# Mutating a minibinder against a sesame pectinesterase inhibitor domain

The target is a pectinesterase inhibitor domain-containing protein from Sesamum: MRSIRFITSIFFIAITFSNNLTPFITYAASEPNKNVTKEFITGICTKTSNPSLCLDVLKDLIGHPLASTTFSTLVVRPMTAAESRARRTHKMLQDMYRGLIDPSSEVRDRYQRCLLGYDDVIKFLANAKRYMRKNNDKQVKTYASSAMKRADSCDKSFARPPQEPLPLRNANQKFKDLCNIIVVICNKK

The starting binder is a helical miniprotein of 66 residues: MQEWTQEQKDFIGDIAYTAMIALGMKPKISDEVEAEVLKYAEDLNDPDDIAAAAIEWVKQYKERLA

Folding the sequences together gives this model.
Amino acid sequence: MRSIRFITSIFFIAITFSNNLTPFITYAASEPNKNVTKEFITGICTKTSNPSLCLDVLKDLIGHPLASTTFSTLVVRPMTAAESRARRTHKMLQDMYRGLIDPSSEVRDRYQRCLLGYDDVIKFLANAKRYMRKNNDKQVKTYASSAMKRADSCDKSFARPPQEPLPLRNANQKFKDLCNIIVVICNKK
Amino acid sequence: MQEWTQEQKDFIGDIAYTAMIALGMKPKISDEVEAEVLKYAEDLNDPDDIAAAAIEWVKQYKERLA
Repeated sequence: MRSIRFITSIFFIAITFSNNLTPFITYAASEPNKNVTKEFITGICTKTSNPSLCLDVLKDLIGHPLASTTFSTLVVRPMTAAESRARRTHKMLQDMYRGLIDPSSEVRDRYQRCLLGYDDVIKFLANAKRYMRKNNDKQVKTYASSAMKRADSCDKSFARPPQEPLPLRNANQKFKDLCNIIVVICNKK
Repeated sequence: MQEWTQEQKDFIGDIAYTAMIALGMKPKISDEVEAEVLKYAEDLNDPDDIAAAAIEWVKQYKERLA
């Protein structure tokens, strides 16, 4: 069950990793302040478009080792949430589109633009995830921003009556707020 | 030599990345790491076997860094 060698190996790795910074400082620099704090997460979330959503998405990171925390490990949770939301919204749009009864060409075109937009969103998030795994914050930001713009364009296609269905507007807003968390993390220096 | 689809590369990358997180590493799947993991799994076709190979590769990689 319990491998004392695994526990020892984790501790030794933390010390060894610290040694890569300077000859003596890295050998001695296993810092006692090693964990992600609530204050660190709050500092990120107050900069987002929806701080309460951000806290909900990131709260499980509190207590994780800071030595293994990068921009990409911070992005994993909002990225996973954004991908899930995008797929659900895409399905919602398909169901709404199929349920239209004698729509005008303008109404049909709005839903088609939203559907095509979410096809792109899914592809942009796949690319963002790929660059997240490569620790490429610039490309993650680019693709998350592009995805957010497609959800925004979907909202804007309903500028004229009939009004955007409330479930769709709420889904688009939650998706944009999740992408904003990713963008804020990628802007952090 | 097996030619991997982008979907298969993404699957393998996600597994290896997640394994790095679970092992407490600073996770990163560079092009070089991706190529090594793909080579390690090159004769496998079952997604479960490929995932297991990716995890085993990451465990060995972590030991090499130690």

The site centers on a basic stretch of the target, where K129, R130, M132, R133 and K134 lie in a helix that leads into a loop at N135. Target T70, S72 and T73 form a neighboring surface. The binder presents Q6, D10, D14 and Y17 from its first helix, runs the loop from K26 to I29 alongside, and reaches target K134 with D31 from its second helix.

Every structure and binding outcome here is computed from a model, and none is measured. Each design is made from the best one so far, the incumbent, and compared with it.

## 1. Q6K

In the presence of Q6K, predicted binding to the target appears diminished. Binder Q6, in the first helix, rests against target R130, and the lysine variant cannot be placed reliably on the target. A plausible reading is that a positive charge is unwelcome beside this arginine. The starting design remains the incumbent.

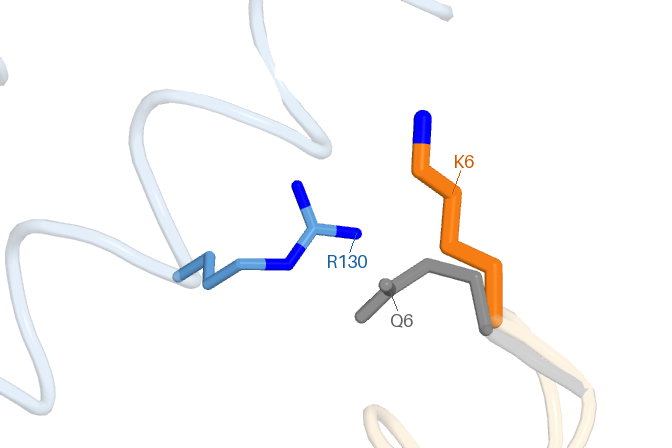
Q6K is shown near target R130, with the old side chain in gray, the new one in orange and the target in blue. Throughout, dashed lines are the polar contacts of just the one model drawn; a bond that most other predictions lack is treated as absent in the text.

## 2. P27L

The P27L variant is expected to lose a great deal of affinity for the target. Binder P27 sits in the loop, touching target T73 and making a backbone hydrogen bond to target N135. With leucine, no trustworthy complex emerges. Proline restricts the backbone, so it may hold the loop in a shape that suits the site, and it stays.

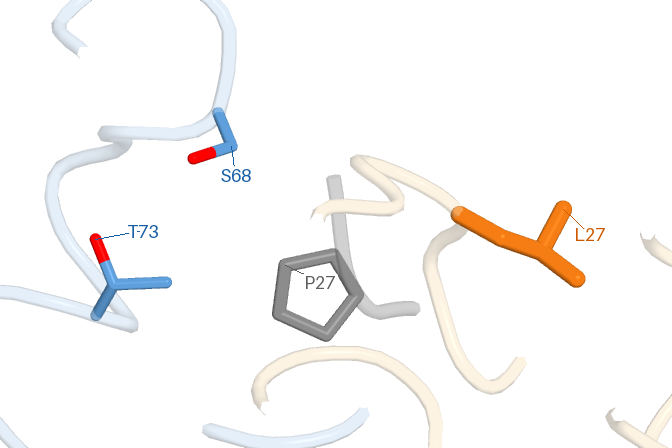
The P27L variant is laid onto the earlier pose, beside target S68 and T73.

## 3. Y17F

Upon mutation Y17F, the complex is predicted to form far more readily. Binder Y17, in the first helix, hydrogen bonds to target S72 and lies against M132 and R133. Phenylalanine gives up the hydrogen bond but still touches those residues, and it adds target V76. The binder shifts, bringing its D10 against target R130 and drawing its P27 away from target T73.

Only a hydroxyl has been removed, which suggests that this partly nonpolar patch is better served by a well-seated ring than by the hydrogen bond. Y17F is carried forward.

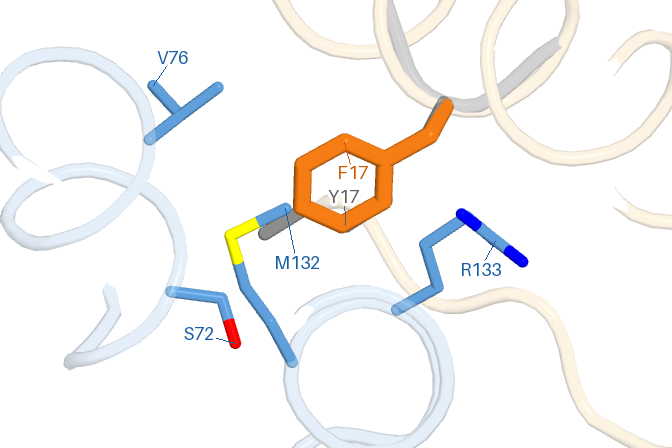
Y17F is shown among target S72, V76, M132 and R133, with the old binder laid onto the new pose.

## 4. D14P

For the binder in complex with the target, D14P is modeled as a strongly affinity-reducing change. Binder D14 forms salt bridges with target K129 and R133, whereas the proline variant finds no dependable binding position. Proline removes the negative charge and also the backbone NH that a helix needs for its own hydrogen bonding. Either loss could account for the result, and D14 is retained.

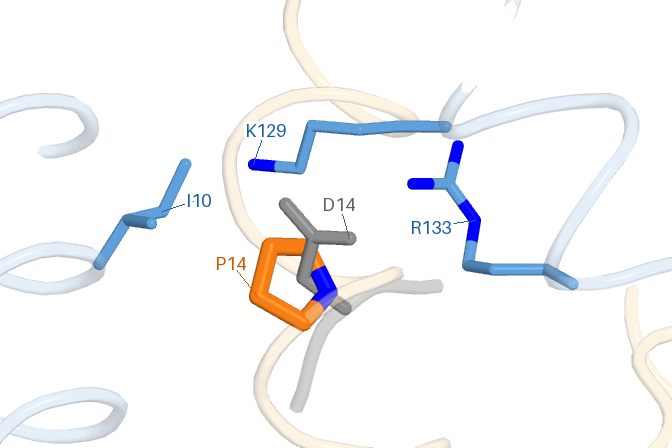
The D14P variant is superposed on the earlier pose, with target I10, K129 and R133.

## 5. I29W

With I29W, the binder likely ranks below the incumbent in predicted binding. Binder I29, in the loop, leans on target R133, and their backbones share a hydrogen bond. Tryptophan keeps the packing, but the hydrogen bond disappears as the binder moves, and binder I21 comes against target T73. The bulky indole probably pushes the two backbones out of alignment. The mutation is dropped.

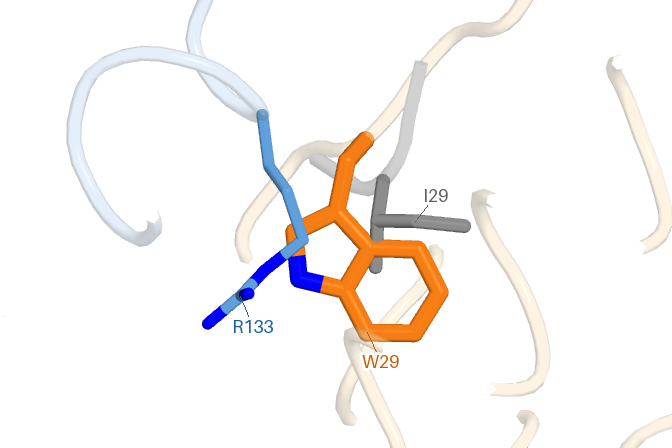
I29W is shown beside target R133.

## 6. G13W, I15F, T18I and K26D

In the presence of G13W, I15F, T18I and K26D, modeled binding appears greatly diminished. In the first helix, binder W13 lies against target R133, which glycine only grazed. Binder positions 15 and 18 had no lasting contacts, and now F15 brushes target F11 while I18 meets target I15. In the loop, binder K26 had rested on target S68 and T70, and aspartate lets go of both.

The binder moves, setting its I21 against target T73 and pairing its E34 with target K134, while its D10 loses packing on target R130. The new contacts evidently do not compensate, although no single mutation can be blamed. None is kept.

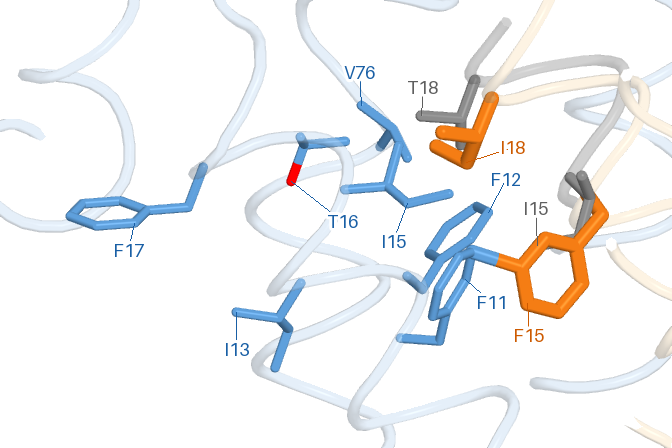
T18I and I15F are shown with target residues including F11, I15, F17 and V76.

## 7. G13L

The G13L variant is predicted to gain affinity for the target. Where binder G13 hardly reaches target R133, leucine settles against it, and binder I21 also picks up target T73. Arginine has a long aliphatic stem that a nonpolar side chain can cover, and leucine favors a helix much more than glycine does, so both effects may contribute.

Tryptophan reached the same arginine in design 6, but the accompanying mutations obscure its own effect. G13L joins Y17F in the incumbent.

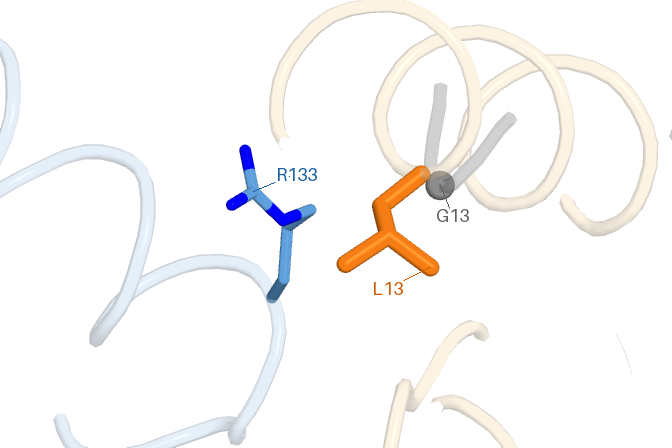
G13L is shown next to target R133.

## 8. D48E

Upon mutation D48E, the complex is expected to form about as readily as before. Binder position 48 lies in the third helix, and neither acid makes a persistent contact with the target. Adding a methylene while keeping the charge presumably leaves the interface undisturbed. The incumbent keeps D48.

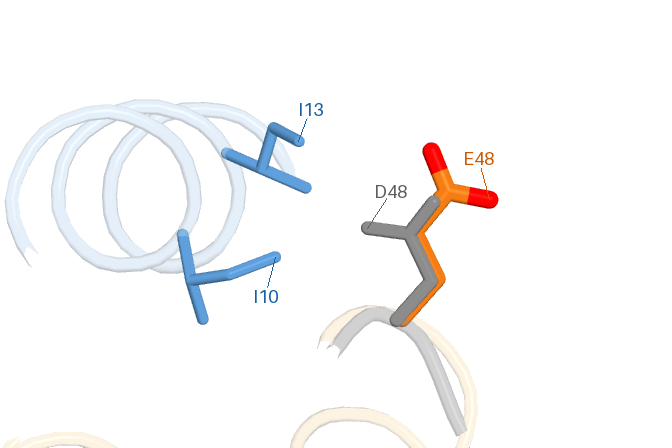
D48E is shown with target I10 and I13, the old binder being laid onto the new pose.

## 9. I21V, K26P, P27G and I29L

The combination of I21V, K26P, P27G and I29L is computed to be an affinity-reducing change. In the first helix, binder V21 keeps target V76 but trades T73 for S72. In the loop, binder P26 only skims target S68, where lysine lay against S68 and T70, and the backbone hydrogen bond from position 27 moves from target N135 to S72. Binder L29 preserves the contacts with target R133 and adds a backbone hydrogen bond to K134.

Elsewhere, binder E34 gains salt bridges to target R133 and K134, but binder F17 parts from target S72 and binder G24 loses its backbone hydrogen bond to target S68. The rearranged loop may fit less well overall, though the mutations cannot be separated. The incumbent stands.

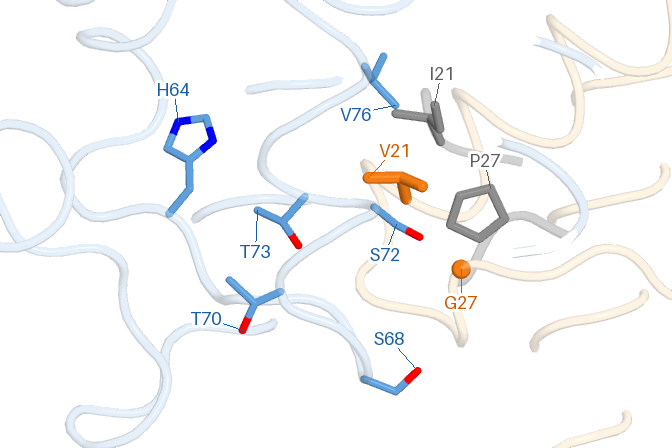
P27G and I21V are shown with target H64, S68, T70, S72, T73 and V76.

## 10. D31N

With D31N, the binder likely ranks alongside the incumbent in predicted binding. The salt bridge from binder D31, in the second helix, to target K134 gives way to a glancing contact, and the binder shifts. This ion pair seems to be worth little, as is common where water competes for the charges. The mutation is not adopted from this design.

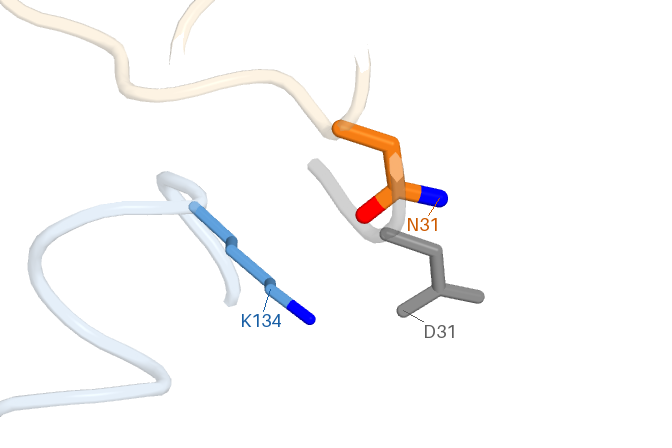
D31N is shown beside target K134.

## 11. D10S, F11I, L13I and P27A

In the presence of D10S, F11I, L13I and P27A, computed binding appears sharply diminished. Binder D10 forms salt bridges with target R130 and R133, while serine scarcely reaches R133. Binder position 11 exchanges target F6 for target I10 and F11. Binder I13 still meets target R133, and A27 keeps the backbone hydrogen bond to target N135.

As the binder moves, its W4, A19 and I50 find target R2, F17 and F6, respectively, while its Q6 leaves target R130 and its F17 leaves target S72. Losing the acid is the most obvious chemical suspect, but this design does not isolate it. All four mutations are discarded.

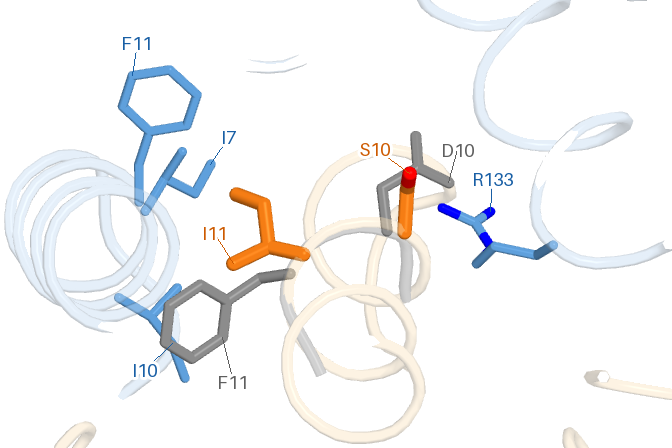
F11I and D10S are shown with target I7, I10, F11 and R133, with the old binder superposed on the new pose.

## 12. I15V

The I15V variant is expected to keep roughly the affinity of the incumbent. Although binder position 15 belongs to the first helix, neither isoleucine nor valine engages the target consistently. The binder shifts, but the missing methyl group seems to matter little. I15 stays.

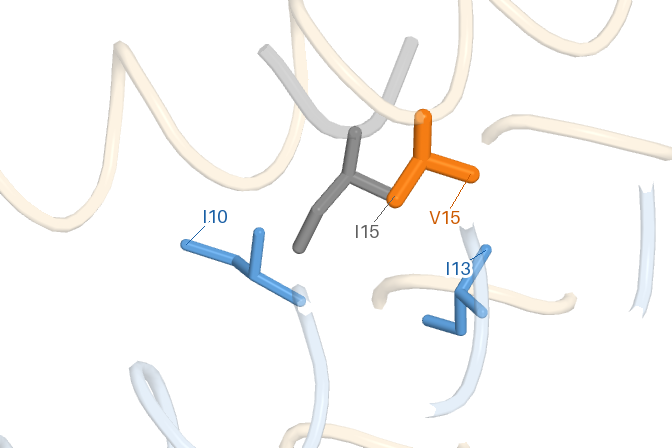
I15V is shown with target I10 and I13.

## 13. T18I, A19R, G24A and A51R

Upon introducing T18I, A19R, G24A and A51R, the complex is predicted to form far less readily. Binder T18 and A19 in the first helix and A51 in the third have no stable target contacts, while G24 in the loop makes a backbone hydrogen bond to target S68. The variant has no reliable placement, so the contacts do not explain the size of the loss. The incumbent is unchanged.

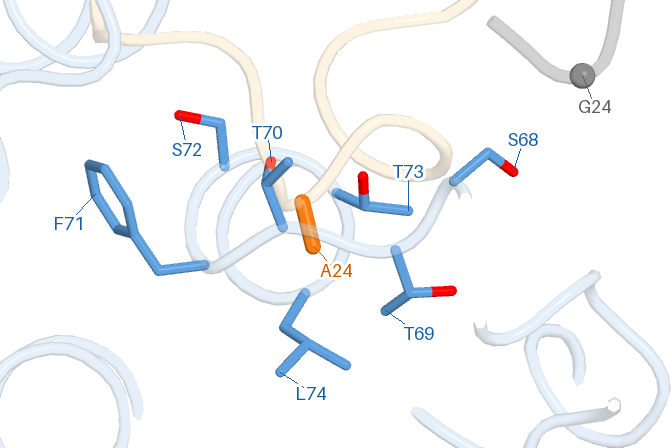
G24A is shown with the variant laid onto the earlier pose, alongside target S68 through L74.

## 14. I21V, A22Y, L23M and K28D

Together, I21V, A22Y, L23M and K28D are modeled as a strongly affinity-reducing change. At the end of the first helix, binder V21 holds target T73 but loses V76. Binder A22 only grazed target L21, whereas Y22 lies against target R77, and M23 now brushes target L21 from a position that had no regular contact. In the loop, binder K28 had rested on target K134, while aspartate makes only faint contact with R133 and N135.

The binder shifts, perhaps to accommodate the tyrosine. I21V also appeared in design 9, but both times with other mutations, so its share is uncertain. The set is dropped.

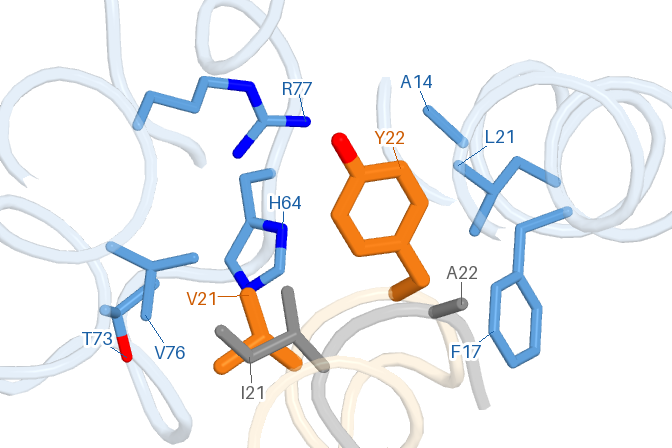
I21V and A22Y are shown with target residues including L21, T73, V76 and R77.

## 15. G24D, D31N, D49E and A51R

With G24D, D31N, D49E and A51R, the binder likely ranks above the incumbent in predicted binding. Binder D24 retains the backbone hydrogen bond to target S68 and adds packing against target P65. The binder shifts, and its N31 hydrogen bonds to target K134 in place of the salt bridge. Binder positions 49 and 51, in the third helix, remain without lasting contacts.

G24D is a reasonable candidate for the gain, since it extends the interface and D31N alone was neutral, but it is not tested separately. All four mutations are carried forward.

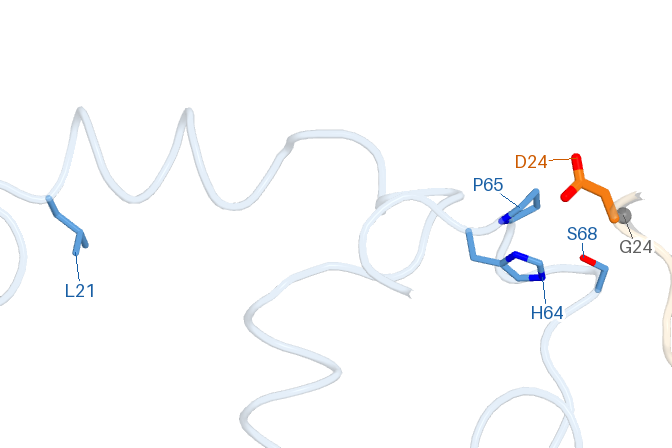
G24D is shown with target L21, H64, P65 and S68.

## 16. Q6L

In the presence of Q6L, predicted binding appears essentially unaffected. Leucine lies against target R130 as glutamine did, although binder D10 loses its packing on that arginine. Set beside Q6K, this suggests that the amide is dispensable and that lysine was penalized for its charge. Q6 is retained.

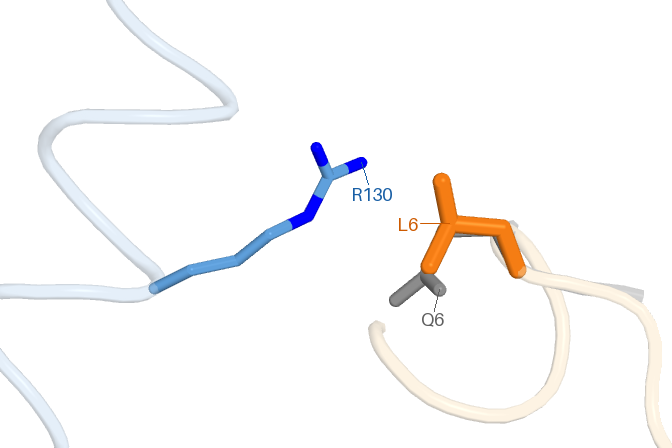
Q6L is shown beside target R130.

## The final design and what the target wants

The best design is number 15, which carries G13L, Y17F, G24D, D31N, D49E and A51R and is predicted to bind far better than the start: MQEWTQEQKDFILDIAFTAMIALDMKPKISNEVEAEVLKYAEDLNDPDEIRAAAIEWVKQYKERLA

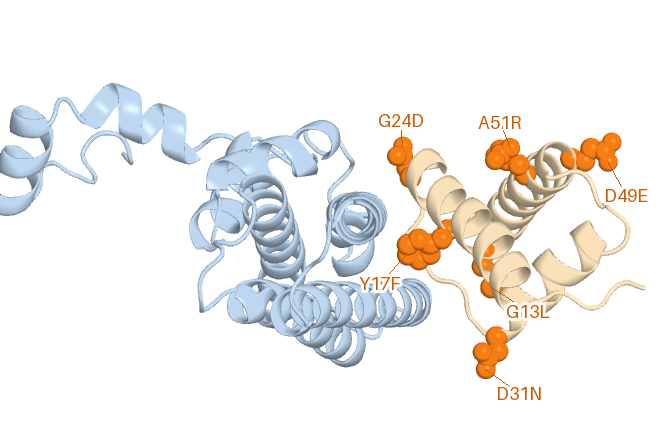
The whole final complex is shown with the target in pale blue, the binder in pale orange and the side chains that differ from the start as orange spheres.

The predictions favor a binder that surrounds target R133 with both charge and packing. Acids at binder positions 10 and 14 pair with the basic cluster of target K129, R130 and R133, while leucine at 13 lies against R133. Phenylalanine at binder 17, the largest gain from a single mutation, spans target S72, V76, M132 and R133, and isoleucine at 21 continues the nonpolar face over target T73 and V76.

In the binder loop, the favored arrangement has D24 against target P65 and S68, K26 against target S68 and T70, proline at 27, and a moderately sized aliphatic residue at 29 that permits backbone pairing with target R133. The evidence for binder positions 10, 21, 24 and 26 comes only from combined mutations. Binder position 6 accepts glutamine or leucine, 31 accepts an acid or an amide, and 15 and 48 tolerate conservative changes.

The predictions disfavor a positive charge beside target R130, proline in place of binder D14, leucine in place of binder P27, and a bulky ring at binder 29. Designs that pick up peripheral contacts while loosening these central ones are consistently predicted to bind less well.